Biochemist: The target is the GHMP kinase C-terminal domain-containing protein from Adineta steineri, and the binder is a 69-residue minibinder.
Target sequence: MVSLVRTFIENNPHEGEQILNDIELCVDNMIEHPDEINQLFQRNQQLLKCIGVSIPEIDNIIETLLKKNISTKITGAGGGGCLIALTHSFTKEEILDLLKDHPIKSVQFVQCGVEGLKEEQTFFS
Starting binder sequence: RVLYRERFRLLPGTQLAIIPLEGYNFEITETERDGTTRLTVRRINADGTPTLVVEYDANGAEVVLEFRN

This is the structural model for those sequences.
């Protein structure tokens, strides 16, 4: 991921700087406006694609999920390979069925902001 | 220069899915820290060392990952 971004900036310094500025603004908005997180995930992913870090397999997954209004983006620092999606009230089985023909390894849910502290929450790996 | 940054907050009740792709080796662990359950995602490199990908807790994610040239 980082090497792809560096290469894009070196080859497109003006456009690359504009995209990096837009990513920073998008990230700031994800903190300031969590009620807009669905559209901000979509915008962040669009910007990541513009700077050259998305691949066709990822784009296909994102398009499939977006048909169900599930906003999805690349996550993590380590050069890709992991997605995060805002799955609303879909079950794990429904998501696995939607993605059955896509090259995913697994689906694991994260419980956010539920009844304060979760004392004994187990996540699948 | 910052080439990658990921920070966000999630409202209570938001459902987030982590979806690792085939062809990558991930380790996902659950830990407790100050009474809060955390889920940590790491990628296992070819030499067997882990790289932190992202970390989440019950209030969402506020993870600042910065890279330098």
């Amino acid at each position: 991921m980082v090497s792809l971004v560096r290469t894009f900036i070196e080859n497109n310094p003006h456009e690359g700087e504009q995209i990096l500025n837009d990513i920073e603004l998008c990230v700031d908005n994800m903190i300031e406006h969590p009620d807009e997180i669905n559209q901000l995930f979509q915008r962040n992913q669009q910007l990541l694609k513009c700077i050259g870090v998305s691949i066709p397999e990822i784009d296909n997954i994102i398009e499939t999920l977006l048909k169900k209004n599930i906003s999805t983006k690349i996550t993590g620092a380590g050069g890709g390979g992991c997605l995060i999606a805002l799955t609303h009230s879909f079950t794990k089985e429904e998501i696995l069925d939607l993605l059955k023909d896509h090259p995913i390894k697994s689906v694991q849910f994260v419980q956010c902001g539920v009844e304060g502290l979760k004392e004994e929450q187990t996540f699948f790996s | 220069r910052v080439l990658y940054r990921e920070r966000f907050r999630l409202l209570p009740g938001t459902q987030l899915a982590i979806i690792p792709l085939e062809g990558y080796n991930f380790e996902i662990t659950e830990t407790e820290r100050d009474g809060t359950t955390r889920l940590t995602v790491r990628r296992i490199n070819a030499d067997g060392t882990p790289t932190l990908v992202v970390e989440y807790d019950a209030n969402g994610a506020e993870v600042v990952l910065e890279f330098r040239n």
Both the complexes and the binding outcomes discussed here are computed predictions, not measurements. The first mutant carries P50L, on the binder's fifth strand. What does swapping proline for leucine do?

Structural biologist: Predicted binding is much stronger, so Leu50 joins the working design. The original Pro50 has no steady contact with the target, whereas Leu50 rests against the target's Thr75. Other contacts shift too: the binder's Phe8 reaches the target's Ile37 and Val54 reaches Val110, while Arg5 loses its salt bridge with the target's Glu24. A likely reason for the gain is that leucine's greasy side chain fills space that proline leaves unused.

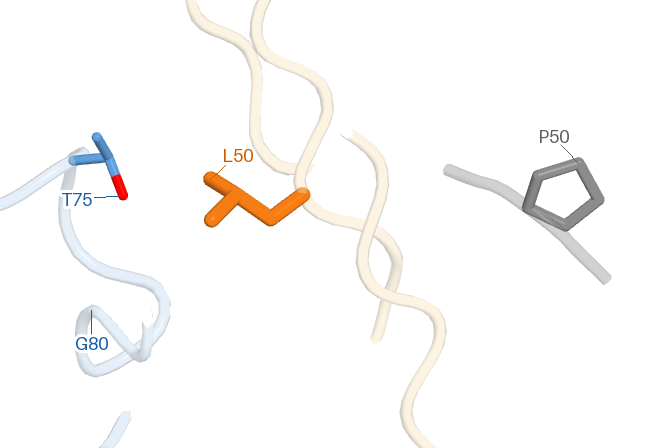
P50L, with the old side chain in gray, the new one in orange, and the target's Thr75 and Gly80 in blue. Throughout, dashed lines are the polar contacts of just the one model drawn; the text follows the consensus of the predictions, so the two can differ.

Biochemist: Next is L65T, on the sixth strand. It exchanges a purely hydrophobic side chain for a smaller one with a hydroxyl. How does that mutant fare?

Structural biologist: It ranks far lower, and the working design keeps Leu65. That leucine lies against the target's Thr75. In the mutant the whole pose shifts, and Thr65 is left without a steady target contact. The binder's Glu6 picks up a hydrogen bond to Thr75, but Tyr4 loses Gly76, and both Val54 and Tyr56 lose Val110. My inference is that threonine is too small to replace leucine's contact in this pose.

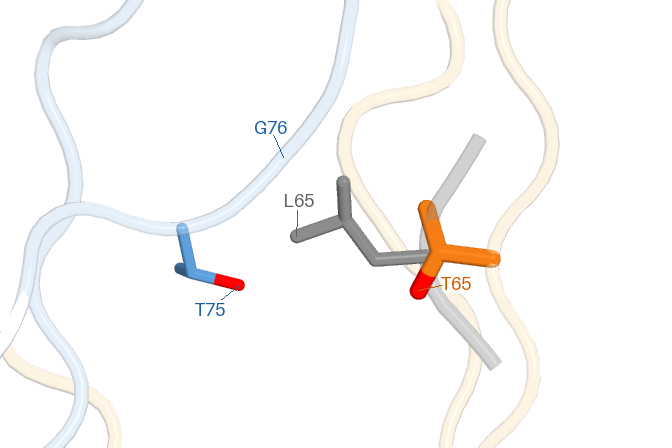
L65T, shown with the target's Thr75 and Gly76.

Biochemist: V2D puts a negative charge near the start of the binder's first strand. Does it matter?

Structural biologist: The replacement is predicted to be neutral, and Val2 stays. The binder's Val2 has no steady contact, while Asp2 forms a salt bridge with the target's Arg6. Opposite charges do attract, but a pair at the surface often gains little, because both partners must give up water. That may be why the new contact brings no predicted benefit.

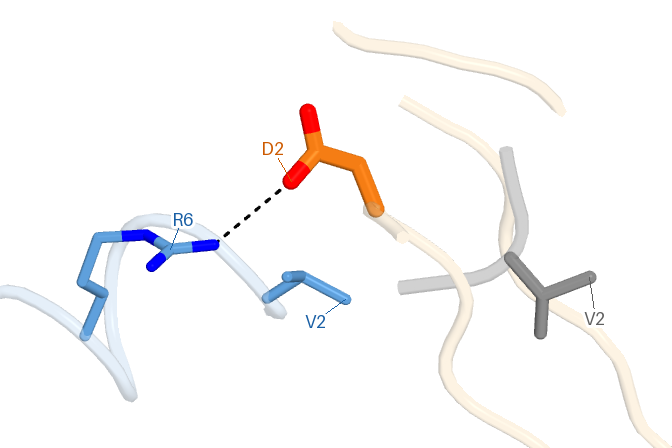
V2D, with the old binder laid onto the new pose, beside the target's Val2 and Arg6.

Biochemist: Arg43 is on the fourth strand. What happens with R43S, which removes a long, charged side chain?

Structural biologist: Predicted binding is about the same, so the working design keeps Arg43. The arginine side chain hydrogen-bonds to the backbone of the target's Gly78 and Gly80, and Ser43 makes no steady contact in its place. The binder's Leu21 also loses its touch on Ile104. Those arginine hydrogen bonds seem to be worth little overall, perhaps because a flexible, charged side chain pays a price to be held in place.

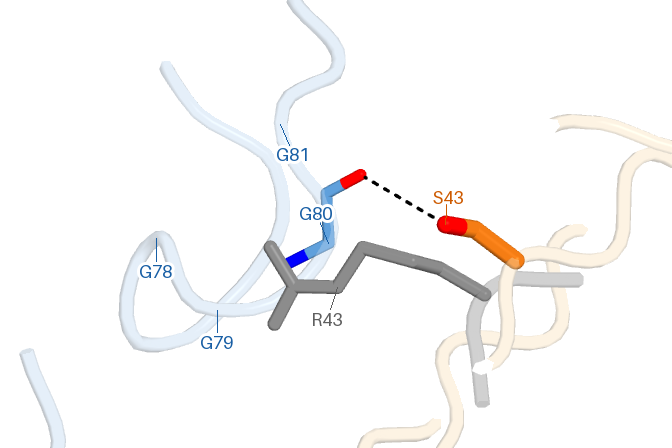
R43S, shown with the target's Gly78, Gly79, Gly80 and Gly81.

Biochemist: The next mutant combines three replacements: R9L on the first strand, I18V on the second, and D57R in a loop. What is the combined effect?

Structural biologist: The trio is predicted to impair binding severely, and none of it is carried forward. The contacts don't explain why. Leu9 still meets the target's Pro34 and adds Ile31, along with a backbone pairing to Met30. Val18 keeps its backbone pairing with Gln108. Arg57 gives up only the light touches that Asp57 has with Cys112 and Gly113. Since the three arrive together, the blame can't be assigned to any one of them.

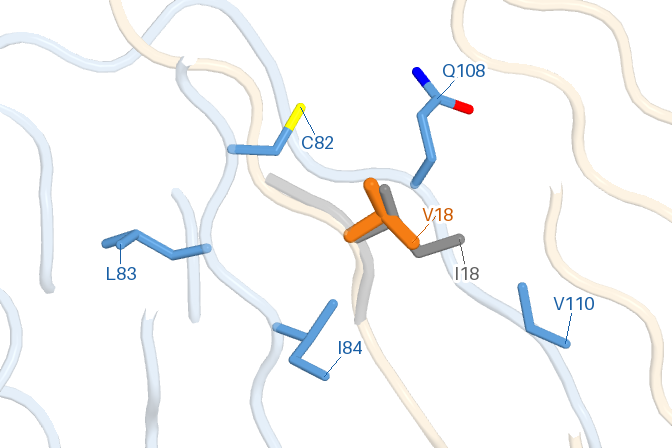
I18V, shown with the target's Cys82, Leu83, Ile84, Gln108 and Val110.

Biochemist: N45D, on the fourth strand, turns a neutral amide into an acid of nearly the same size. Any effect?

Structural biologist: It is predicted to be neutral, and Asn45 remains. Neither asparagine nor aspartate has a steady contact with the target here. The binder's Leu21 and Tyr24 gain contacts with the target's Gly80, but these don't change the ranking. A side chain this far from the target has little to act on, which probably accounts for the result.

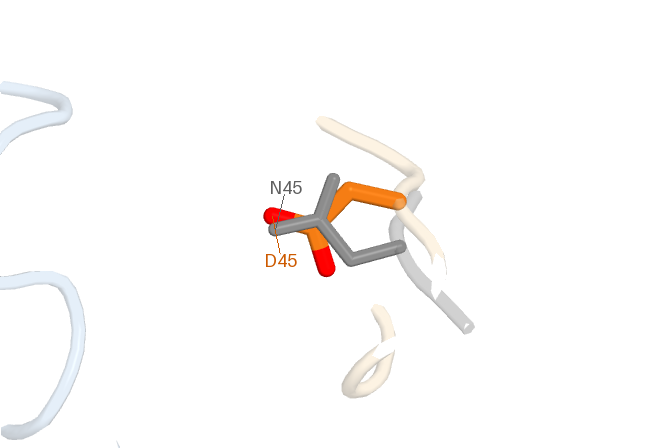
N45D, at a position with no target residue close enough to be drawn.

Biochemist: L10F enlarges a hydrophobic residue on the first strand. How does the aromatic ring do?

Structural biologist: Predicted binding is much weaker, so Leu10 stays. This is striking, because the ring makes more contacts, not fewer. Leu10 meets the target's Cys112, while Phe10 meets Ile37, Phe41 and Leu86 as well. In exchange, the binder's Phe8 loses Ile37 and Val54 loses Val110. The inference is that phenylalanine is too bulky here and displaces neighbors that were already well placed.

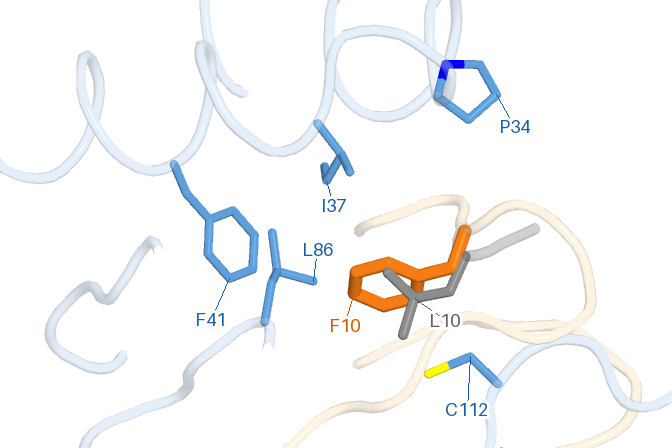
L10F, shown with the target's Pro34, Ile37, Phe41, Leu86 and Cys112.

Biochemist: Glu6 is also on the first strand. What if E6T trades its negative charge for a small hydroxyl side chain?

Structural biologist: That mutant ranks lower, and Glu6 is retained. Glu6 forms a salt bridge with the target's Lys73, hydrogen-bonds to Asn44 and lies against Val27. Thr6 keeps only the Val27 contact. The simplest reading is that lysine wants a negative partner, and threonine has no charge to offer.

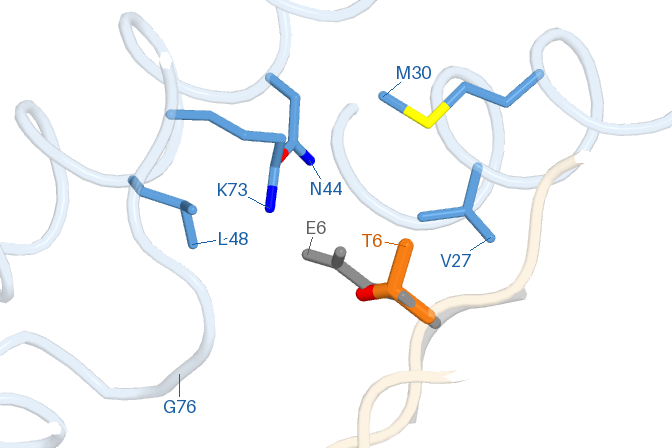
E6T, shown with the target's Val27, Met30, Asn44, Leu48, Lys73 and Gly76.

Biochemist: F26K replaces an aromatic loop residue with a long, positively charged one. What is the prediction?

Structural biologist: The replacement is predicted to be strongly deleterious, so Phe26 stays. Phe26 covers the target's Gly81 and Cys82. Lys26 leaves both and only grazes Lys105 and Ser106. The likely problem is that an aromatic contact gives way to a positive charge beside the target's own positive Lys105.

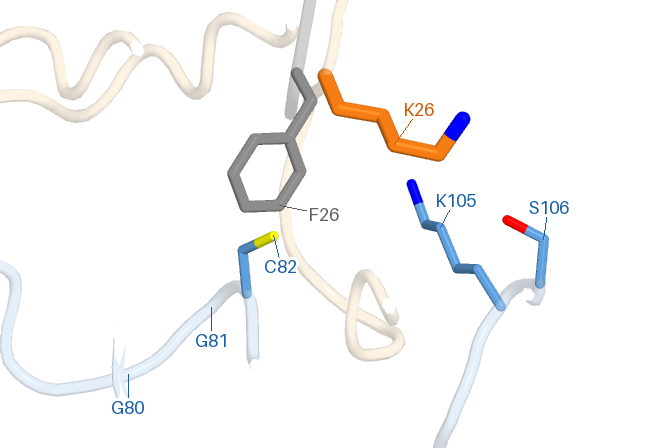
F26K, shown with the target's Gly80, Gly81, Cys82, Lys105 and Ser106.

Biochemist: Now another triple: E6D on the first strand, R43H on the fourth, and A58M in a loop. Asp6 keeps the charge but is shorter. Where does this mutant land?

Structural biologist: Far below the working design, which stays unchanged. Asp6 still forms the salt bridge with the target's Lys73 but loses Asn44 and Val27, as might be expected of a shorter side chain. His43 merely brushes Gly80, without arginine's hydrogen bonds. Met58 meets Glu115, where Ala58 meets Leu117. The combination hides which replacement does the damage, so this mutant can't prove that aspartate is unsuitable at position 6.

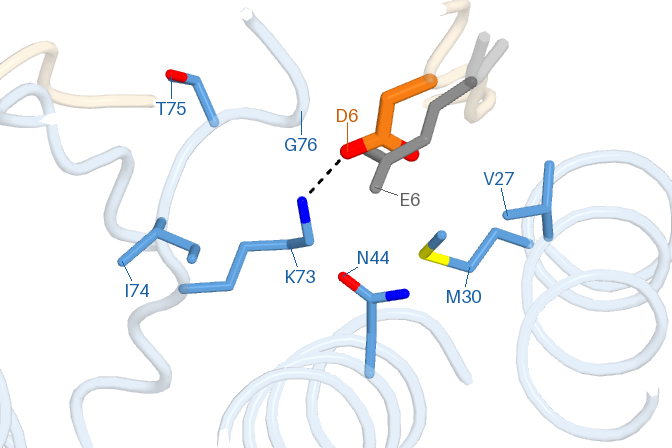
E6D, shown with the target's Val27, Met30, Asn44, Lys73, Ile74, Thr75 and Gly76.

Biochemist: Position 43 again, this time alone: R43K keeps the positive charge. Does that make a difference?

Structural biologist: It ranks level with the working design, and Arg43 stays. Lys43 loses the hydrogen bonds to the backbone of the target's Gly78 and Gly80, keeping only a slight touch on Gly80. As with serine, losing those bonds costs nothing in the prediction. The side chain at this position seems to have little influence on its own.

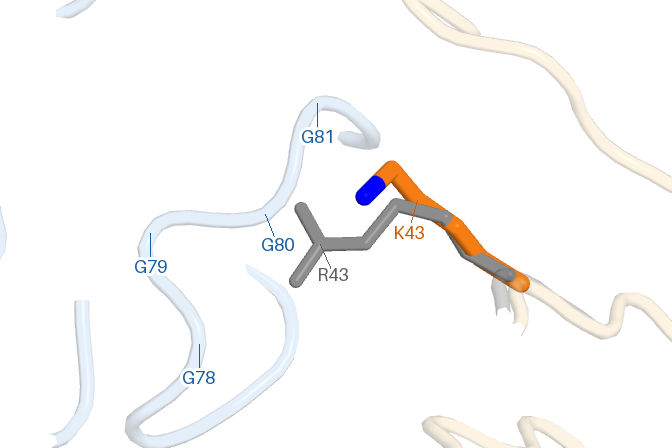
R43K, shown with the target's Gly78, Gly79, Gly80 and Gly81.

Biochemist: The next mutant joins T14S on the second strand, R43S on the fourth, and A58E in a loop. What do they do together?

Structural biologist: Predicted binding is stronger, and all three enter the working design alongside Leu50. Ser14 keeps the backbone pairing with the target's Cys112 and adds a backbone hydrogen bond to Gln111. Ser43 has no steady contact, and Glu58 exchanges Ala58's contact with Leu117 for a faint one with Gly113. Elsewhere, the binder's Asp47 gains a hydrogen bond to the backbone of Met1. R43S alone was neutral, so it is unlikely to account for the gain by itself, but T14S and A58E are not separated.

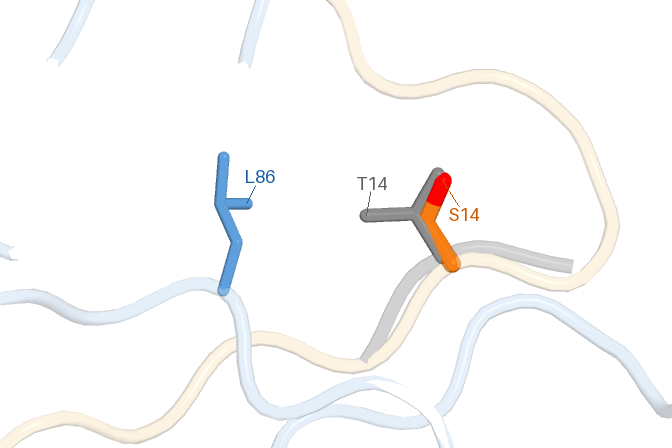
T14S, shown with the target's Leu86.

Biochemist: Three more arrive at once: L11A in a loop, S14L on the second strand, and D57S in a loop. How does this mutant compare?

Structural biologist: It is predicted to bind less well, so all three are dropped. Ala11 loses Leu11's contacts with the target's Pro34 and Asp35, as its small size would suggest. Leu14 keeps the backbone pairing with Cys112 but not the backbone hydrogen bond to Gln111. Ser57 actually gains a backbone pairing with Gly113, and the binder's Arg7 loses Ile31. The cost belongs to the group, not to any proven member.

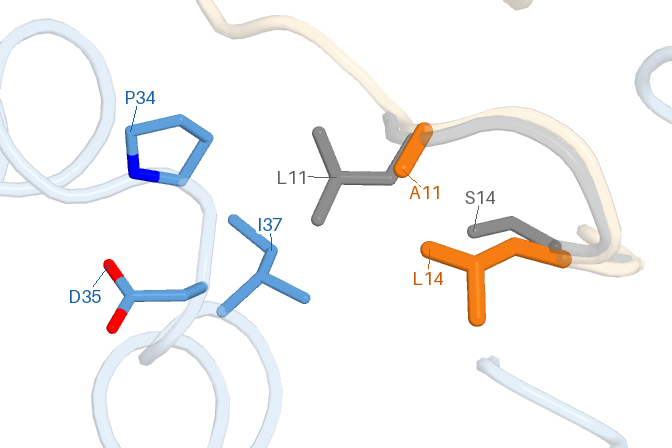
S14L and L11A, shown with the target's Pro34, Asp35 and Ile37.

Biochemist: L65T returns, but the working design now carries Ser14, Ser43 and Glu58 as well as Leu50. Is the answer the same?

Structural biologist: No, this time the replacement is predicted to be beneficial, and Thr65 is carried forward. It stays against the target's Thr75 and adds a side-chain hydrogen bond to it, whereas in the earlier mutant it lost contact altogether. The binder's Glu6 also gains a hydrogen bond to Thr75, though Leu50 gives up its own contact there. A hydroxyl plausibly suits a polar partner such as Thr75, provided the pose holds the two together. Why the newer background allows this is not clear from the contacts.

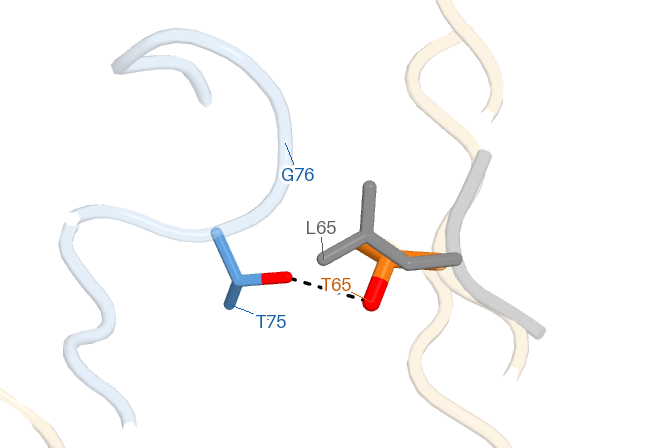
L65T in the later background, shown with the target's Thr75 and Gly76.

Biochemist: E22R reverses the charge of a loop residue. What does the model predict?

Structural biologist: Essentially no change, so Glu22 stays. Arg22 keeps the backbone pairing with the target's Pro103 and its contact with that residue. It loses Ile104 but gains a side-chain hydrogen bond to the backbone of His102. The shared backbone pairing may matter more here than the side chain's charge.

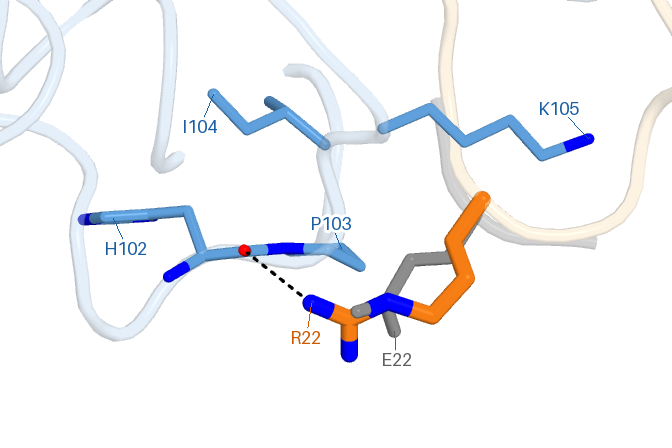
E22R, shown with the target's His102, Pro103, Ile104 and Lys105.

Biochemist: L11D tests loop position 11 by itself, with a charged side chain in place of a hydrophobic one. What follows?

Structural biologist: Predicted binding holds steady, and Leu11 is kept. Asp11 leaves the target's Pro34 and Asp35 and only skims Cys112, while the binder's Gln15 loses a backbone hydrogen bond to Thr87. Leucine's contacts here therefore look dispensable, perhaps because they lie at a tolerant edge. That also makes it less certain that L11A was what hurt the earlier triple.

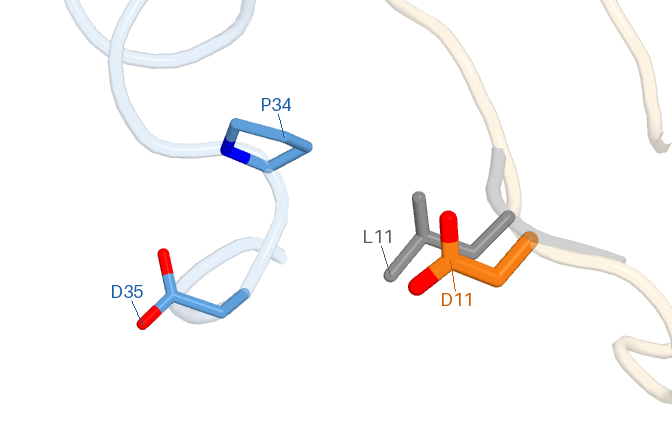
L11D, shown with the target's Pro34 and Asp35.

Biochemist: L3E places a negative charge on the first strand. Does the design notice?

Structural biologist: Hardly: it ranks about equal, and Leu3 remains. Leu3 has only a glancing contact with the target's Val2, and Glu3 has no steady one. With so little contact to lose, a neutral result is unsurprising. The target's Arg6 is nearby, yet no salt bridge to it appears.

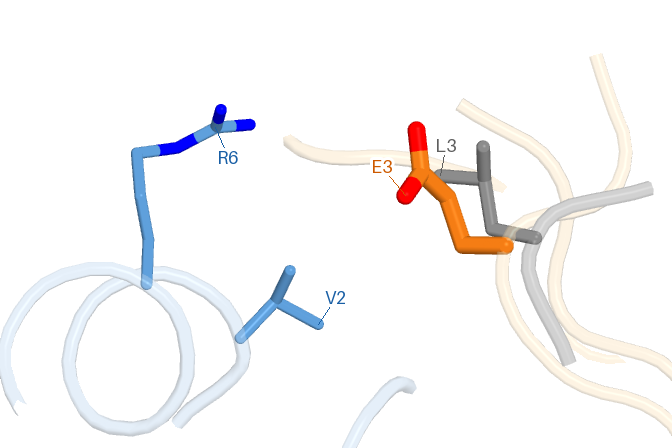
L3E, shown with the target's Val2 and Arg6.

Biochemist: L21P puts a rigid residue into the loop after the second strand. How is that received?

Structural biologist: The mutant ranks lower, so Leu21 stays. Leu21 nestles against the target's Ile58, Gly81 and Leu83 and pairs through its backbone with Gly81. Pro21 loses that pairing and has only weak contacts spread over several residues. Nearby, the binder's Tyr24 loses Gly81 and Phe26 loses Lys105. Proline is smaller and more rigid than leucine, which probably prevents it from filling the same role.

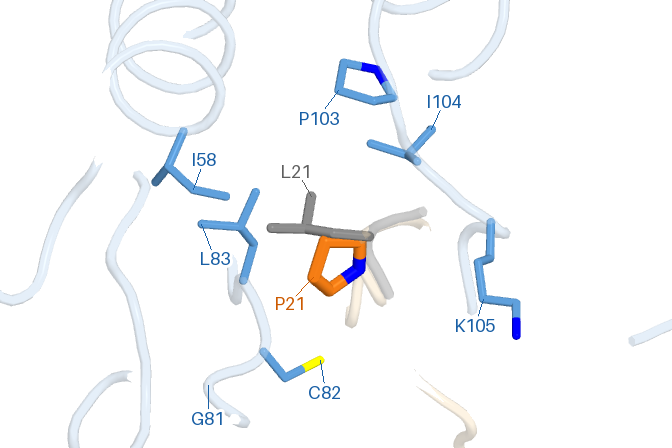
L21P, shown with the target's Ile58, Gly81, Cys82, Leu83, Pro103, Ile104 and Lys105.

Biochemist: One more triple: L16I and P20T on the second strand, with N45L on the fourth. Where does it rank?

Structural biologist: Below the working design, so none of the three is kept. Ile16 holds its backbone pairing with the target's Val110 but exchanges Phe41 for Ile84, Leu86 and Val110. Thr20 adds hydrogen bonds to Ser106, and Leu45 settles against Gly79. Meanwhile, the binder's Ile19 and Leu21 both lose Leu83, and Phe67 loses Gly79. The local gains don't explain the poorer ranking, and the three effects can't be separated.

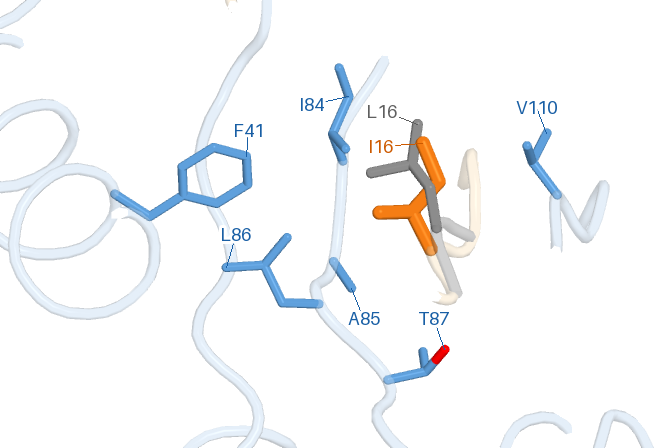
L16I, shown with the target's Phe41, Ile84, Ala85, Leu86, Thr87 and Val110.

Biochemist: Which design is the overall best, then?

Structural biologist: The one carrying P50L, T14S, R43S, A58E and L65T. It ranks far higher than the starting design, though whether it really binds is unknown.
Final binder sequence: RVLYRERFRLLPGSQLAIIPLEGYNFEITETERDGTTRLTVRSINADGTLTLVVEYDENGAEVVTEFRN

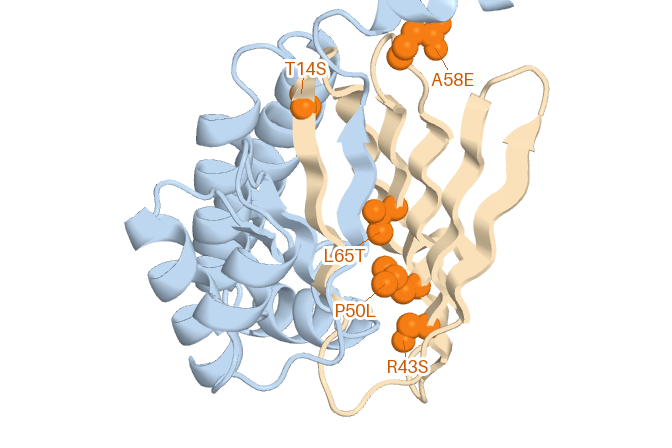
The whole final complex, with the target in pale blue, the binder in pale orange, and the side chains that differ from the start as orange spheres.

Biochemist: What does this target want from a binder?

Structural biologist: The predictions favor a second strand that pairs, backbone to backbone, with the target's exposed strands. From Gly13 to Pro20 it meets target residues such as Cys112, Val110, Gln108, Ala85 and Leu83, and the pairing continues into the loop through Leu21 and Glu22. Ser14 fits this pattern, although its own share of the gain is unproven.

Around that strand, the favored side chains are hydrophobic and sized to fit. Leucine suits position 10, while phenylalanine is too costly there. Leucine also suits position 21, where proline does worse, and position 50, where it outranks proline. Position 26 favors an aromatic residue over lysine. Phe8 sits among the target's Met30, Ile37, Phe41 and Ile84, but no replacement tests it.

Polar groups help where they have a definite partner. Glu6 answers the target's Lys73, and losing that charge is predicted to hurt; whether the shorter aspartate would serve remains open. Thr65 can hydrogen-bond to Thr75, but its value depends on the rest of the design, since the same replacement is harmful in the earlier background.

Positions 2, 3, 11, 22, 43 and 45 tolerate the single replacements tried there, so they are reasonable places to adjust other properties. What to avoid is excess bulk at position 10, positive charge at position 26, and proline at position 21. It is also unwise to judge a replacement by added contacts alone: L10F gains several and still ranks far lower, while V2D gains a salt bridge and goes nowhere.